Designing a minibinder against a COG4129 protein

A tyrosine near the end of a helix marked this site, with an isoleucine on another helix and several acidic side chains nearby. The target was the putative membrane protein COG4129 from Peptostreptococcaceae, possibly just one domain of it. All structures and binding effects here were computed, and none came from experiment.

Target sequence: SNAPTNIHKIHEVQKKLQEEVSIVLIDIADIIVNPKKENGYSRDLYTLNSLIDSSISETYDNINNTLLSDTRFFLEHMDIIKSQRDILENLYSYVSQLNSTPPQAHILSAFIHKIGYTEFEAETGNLLLEELKRLMISMKNQPLPVDRTEFENRAILFLCLTELKQFLVNRKHAQML

Starting binder: MTIDELKEAYGPRAVRLLFRKAKRDLPDEIPGVAEADDWDDLSEDDQERVLEEMFERLDVIES

The 63-residue binder faced that tyrosine, the target's Y117, with its second and fourth helices. Each step made one or more swaps in the running best, initially the starting binder, and was compared with it.

The first step, L17Y, replaced a second-helix leucine that packed against the target's I23 and Y117. The result was a large predicted loss. No reliable bound arrangement emerged, perhaps because the ring was too bulky for the space between those side chains.

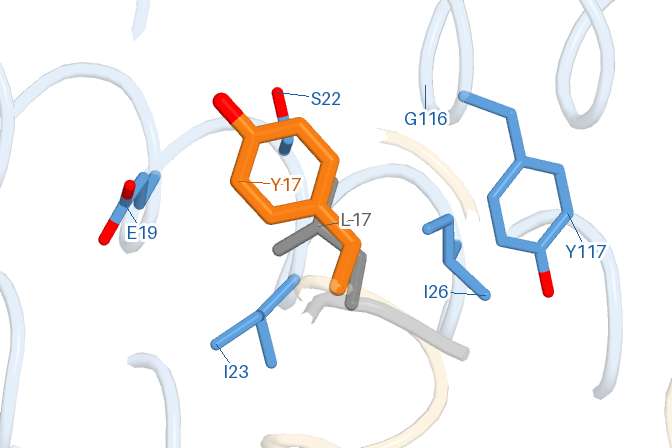
L17Y near the target's I23 and Y117, with the old side chain gray, the new one orange and target residues blue. Only one of the repeated predictions is pictured each time, with dashes for its possible hydrogen bonds; a bond that most other predictions lack is treated as absent in the text.

R57Y changed a fourth-helix arginine that formed a salt bridge with the target's D30 and a hydrogen bond with Y117. Predicted affinity decreased, and the binder's placement became uncertain. Tyrosine has no positive charge to offer D30, a plausible cost.

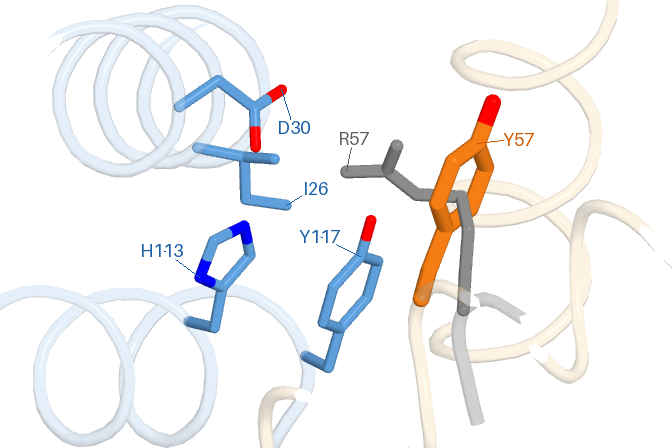
R57Y beside the target's D30 and Y117.

Next came A14W with V60H. The alanine only grazed the target's Y117, while the valine lay against H113. Predicted affinity was essentially unchanged, so neither swap was kept. The tryptophan packed on Y117 and the binder's I61 reached H113, but the histidine left H113 and the binder's R57 lost its hydrogen bond. These changes may have cancelled out.

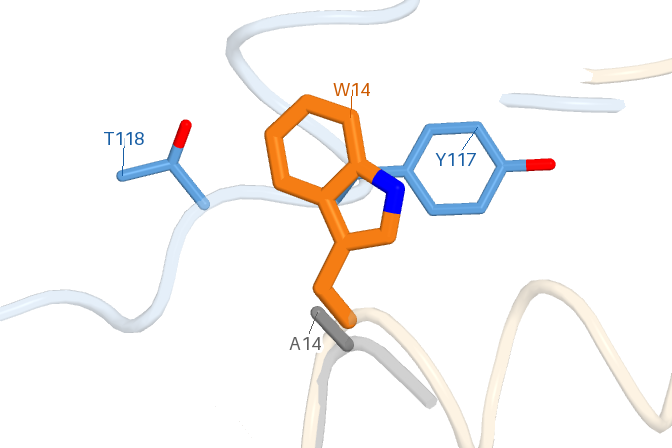
A14W beside the target's Y117 and T118.

R16K and K21Y were tried together. R16 paired with the target's E19, near K15; K21 rested on the target's I23 and I26 and bridged to D27 and D30. The pair was predicted to weaken binding greatly, and no dependable complex was found. Since R16K preserved charge, removing the charge at 21 was the likelier cause, though this was not tested separately.

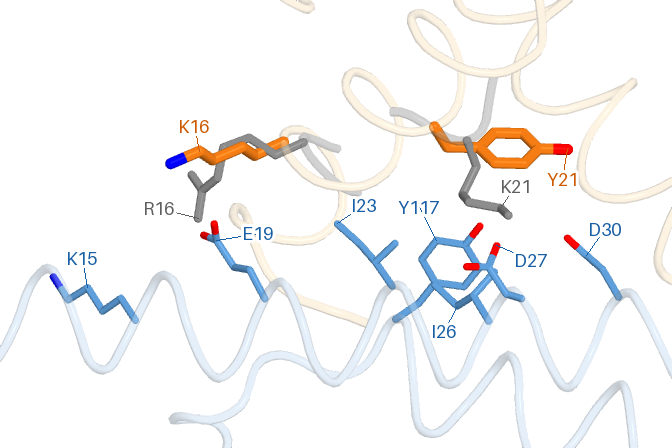
R16K and K21Y with the target's E19, I23, I26, D27 and D30.

Another step combined K21F, at that same lysine, with L18P, at a leucine touching the target's Y117. A large predicted loss followed, again without a trustworthy placement. Either swap could have been responsible: phenylalanine cannot form salt bridges, and proline tends to break a helix.

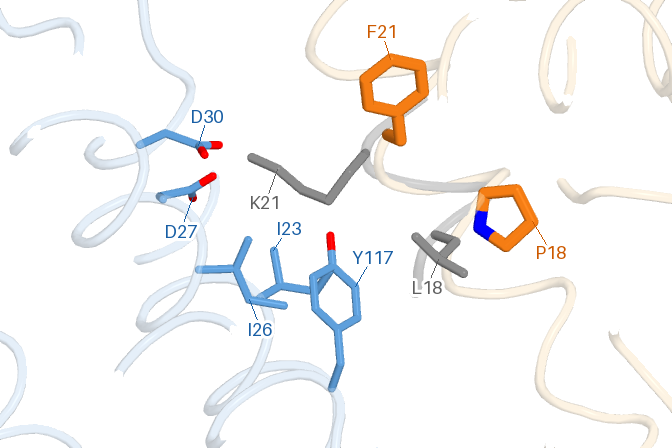
L18P and K21F, laid onto the earlier pose, near the target's D27, D30 and Y117.

L17N returned to the leucine lying against the target's I23 and Y117. It was predicted to weaken binding and left the docking uncertain. Asparagine is close to leucine in size but polar. Together with L17Y, this suggested that the spot needed both a greasy surface and a modest size.

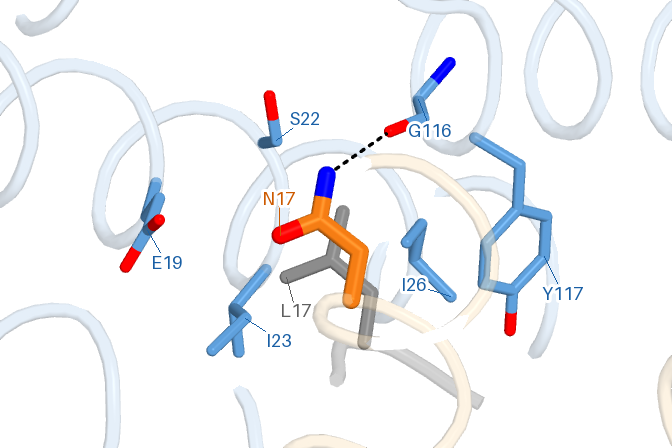
L17N near the target's I23 and Y117.

D25E and I61L were both conservative. The aspartate barely reached the target's K37, and the isoleucine packed on Y117. There was no appreciable predicted change, and the starting binder remained the running best. The longer glutamate bridged to K37, and the leucine touched H113 as well as Y117, so added contacts did not guarantee a predicted gain.

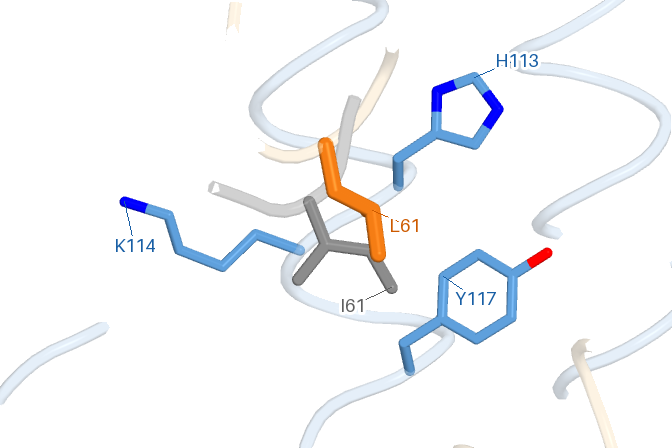
I61L beside the target's H113, K114 and Y117.

R20K and R24Y altered neighbouring turns of the second helix. R20 paired with the target's E20 and touched I23; R24 paired with the target's D44 but pressed against the like-charged R43. Predicted affinity increased, and this became the running best. In a shifted pose, the lysine bridged to both E19 and E20. The tyrosine packed on E20 and I23, with a hydrogen bond to E20 and a backbone hydrogen bond with R43. The binder's Y10 and A14 also settled against Y117. Either swap, or the shift they brought, could have helped.

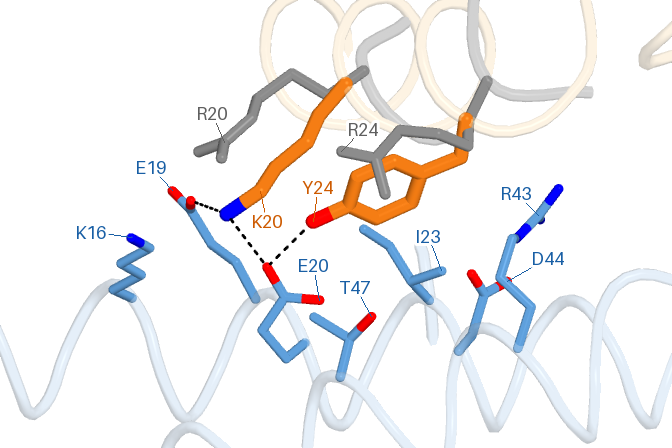
R20K and R24Y, with the old binder laid onto the new pose, near the target's E19, E20, I23 and R43.

The next step paired R13Y with I61L. R13 lay against the target's E119, close to the positive R171, while I61 now had no stable contact. This gave a predicted gain, and both swaps were carried forward. The tyrosine spread over the target's Y117, T118 and E119, whereas the leucine only brushed S109. Broader packing and relief from repulsion made position 13 the likelier source, although it was not isolated.

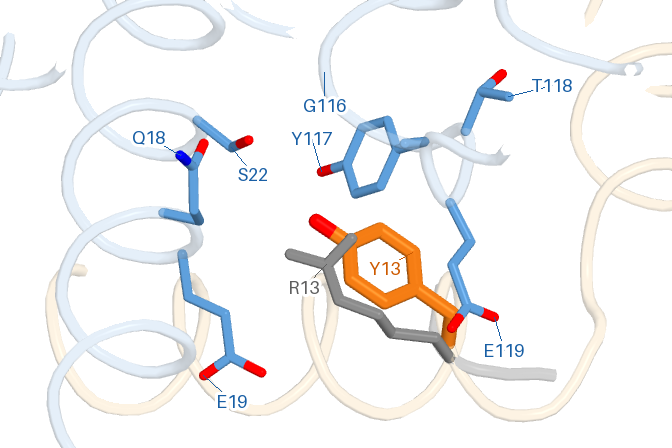
R13Y beside the target's Y117, T118 and E119.

Y24Q and R57Y followed. Y24 held its contacts with the target's E20, I23 and R43, and R57 paired with D30. Predicted affinity decreased. The binder shifted, leaving the glutamine hydrogen-bonded to D44 and the new tyrosine scarcely touching Y117. Lost packing at 24 and lost charge pairing at 57 could both have contributed.

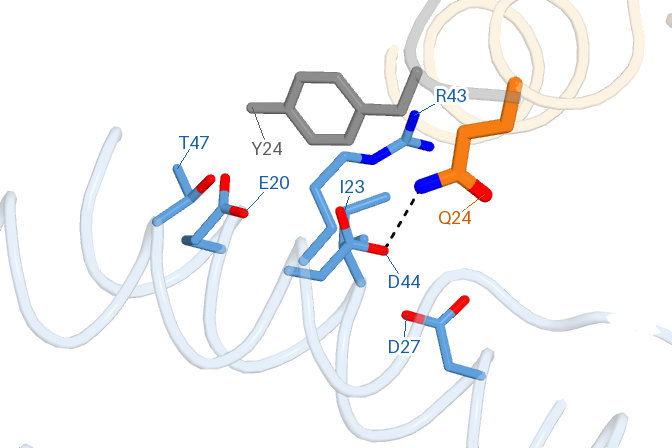
Y24Q near the target's E20, I23, R43 and D44.

Y13D and L58E put acids in place of the tyrosine covering the target's Y117 to E119 and a leucine resting on H113. They were predicted to weaken binding sharply, and no credible complex was obtained. Both removed packing surface, and an aspartate at 13 may also have repelled the target's E19 and E119.

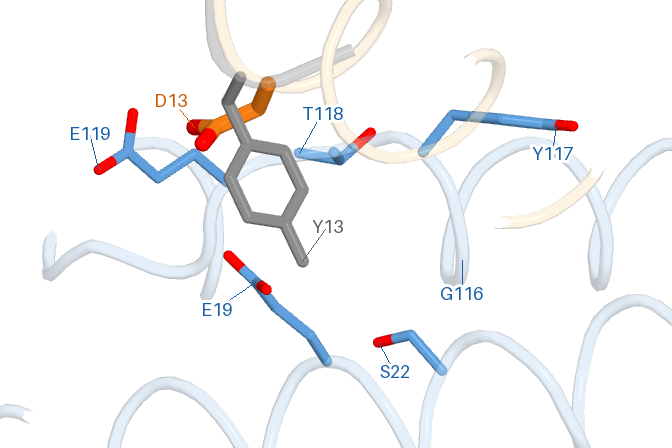
Y13D, laid onto the earlier pose, near the target's E19, Y117 and E119.

M1E changed a loop residue with no lasting target contact, while Y13R replaced the tyrosine on the target's Y117 to E119. The outcome was a large predicted loss. The glutamate stayed clear of the target. The arginine hydrogen-bonded to S22 and the backbone of G116 and T118, but again sat near R171, and the shifted binder lost contacts at positions 20 and 24. Those hydrogen bonds apparently could not replace the ring, though M1E might have contributed.

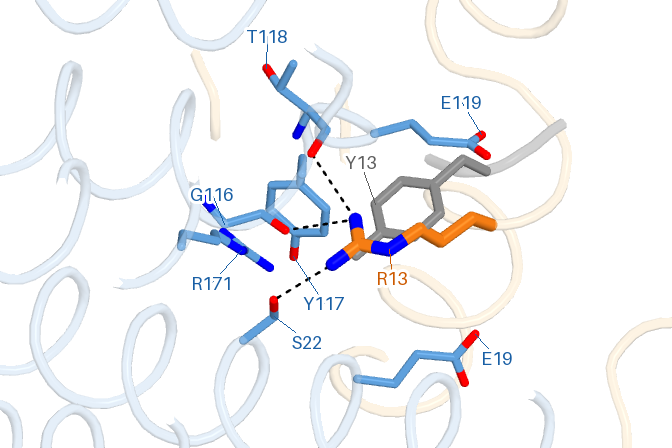
Y13R near the target's S22, G116, T118 and R171.

D25Y replaced an aspartate that now bridged to the target's R43, while lying near the acidic D27 and D44. Predicted affinity decreased steeply, with no reliable placement. The salt bridge may have been worth more than the nearby repulsion cost, or the ring may not have fitted.

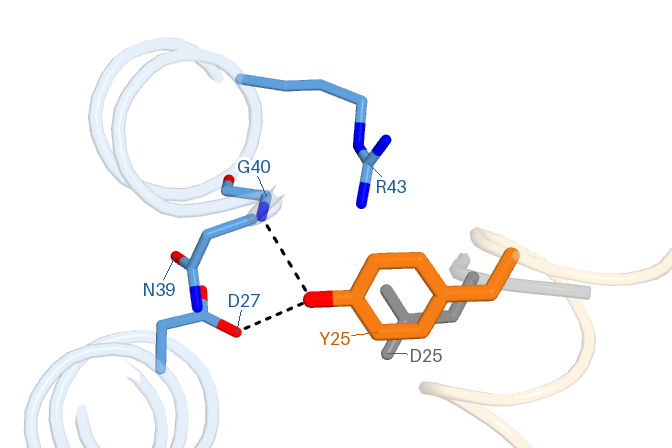
D25Y near the target's D27 and R43.

Y24R restored the original arginine in place of the tyrosine contacting the target's E20, I23 and R43. It was predicted to strengthen binding and became the running best. The pose moved again, and R57 lost its bridge to D30. The arginine kept the backbone hydrogen bond with R43 and now bridged to both E20 and D44, where at the start it had paired only with D44. That fuller pairing probably explained the gain, and showed how a residue's value can depend on its surroundings.

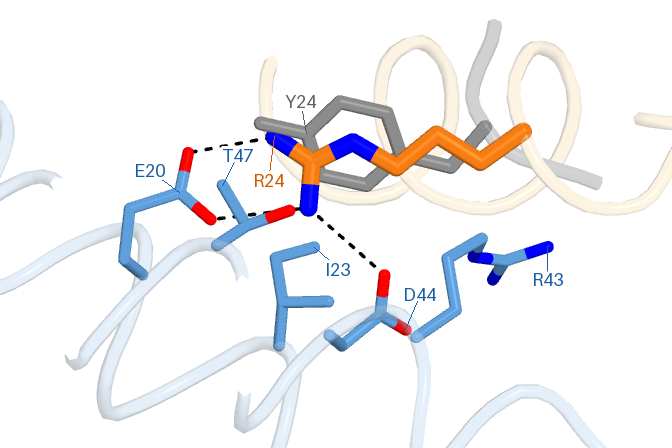
Y24R near the target's E20, R43 and D44.

K21E and R24E reversed the charges of the lysine paired with the target's D27 and D30 and the arginine paired with E20 and D44. A large predicted loss resulted, with no convincing bound arrangement. Acids facing acids probably turned attraction into repulsion.

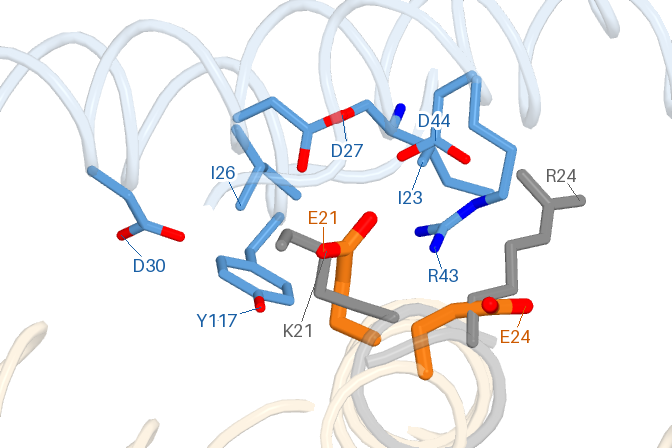
K21E and R24E with the target's D27, D30, R43 and D44.

L18A shortened a leucine touching the target's Y117, and K20R lengthened the lysine bridging to E19 and E20. Predicted affinity held about level, and the running best stayed. The arginine kept both bridges and touched I23. The alanine nearly lost Y117, but the binder's A14 packed against it, perhaps compensating.

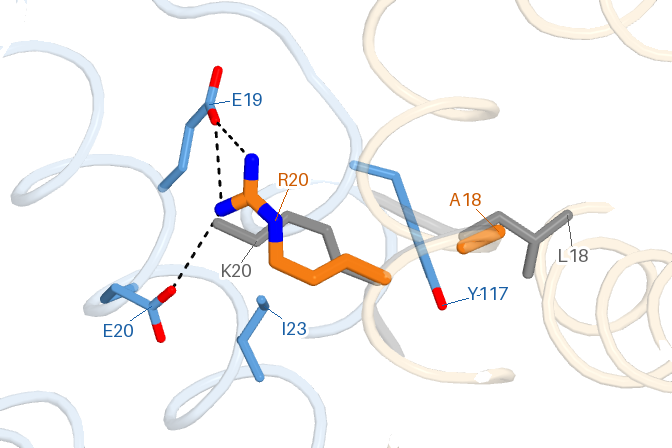
L18A and K20R near the target's E19, E20, I23 and Y117.

Y13E and A14L changed the tyrosine on the target's Y117 to E119 and the alanine just grazing Y117. The pair was predicted to weaken binding greatly. The leucine packed on Y117 and the glutamate bridged to K15, but the glutamate also sat near the target's E19 and E119. Repulsion and loss of the ring were the likely costs, since a larger residue at 14 had been tolerated earlier.

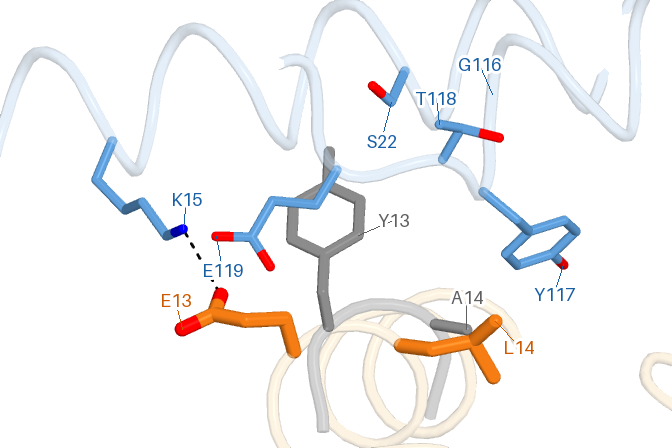
Y13E and A14L near the target's K15, Y117 and E119.

The best design overall was the one produced by Y24R. It differed from the start by R13Y, R20K and I61L, and showed a large predicted gain over it, with a confidently modelled interface.

Final binder: MTIDELKEAYGPYAVRLLFKKAKRDLPDEIPGVAEADDWDDLSEDDQERVLEEMFERLDVLES

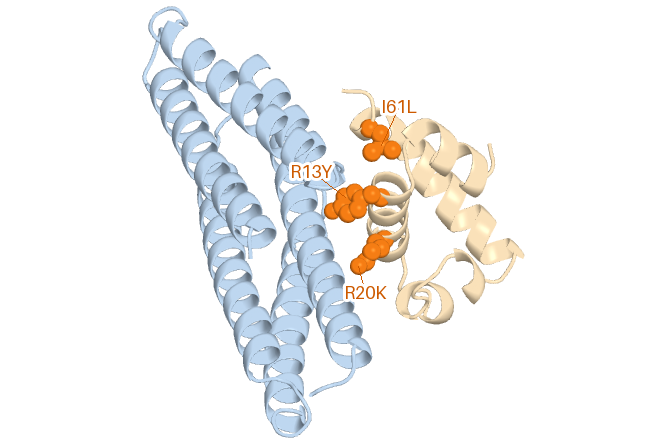
The final complex, with the target pale blue, the binder pale orange and side chains that differ from the start as orange spheres.

For this target, the predictions favored a hydrophobic centre bordered by matched charges. Binder position 17 wanted leucine against the target's I23 and Y117, and position 13 did best with tyrosine across Y117 to E119. The binder's L18, V60 and L61 added packing on Y117, though positions 18 and 60 tolerated change in paired swaps.

Along the second helix, the favored pattern was R16 facing the target's E19, lysine or arginine at 20 facing E19 and E20, K21 facing D27 and D30, and R24 between E20 and D44. The binder's D25 supplied the opposite charge for the target's R43. The predictions argued against bulky or polar residues at 17 and tyrosine at 25 or 57. On the less direct evidence of paired swaps, they also disfavored acids at 13, 21 or 24, arginine at 13, rings at 21 and proline within the helix.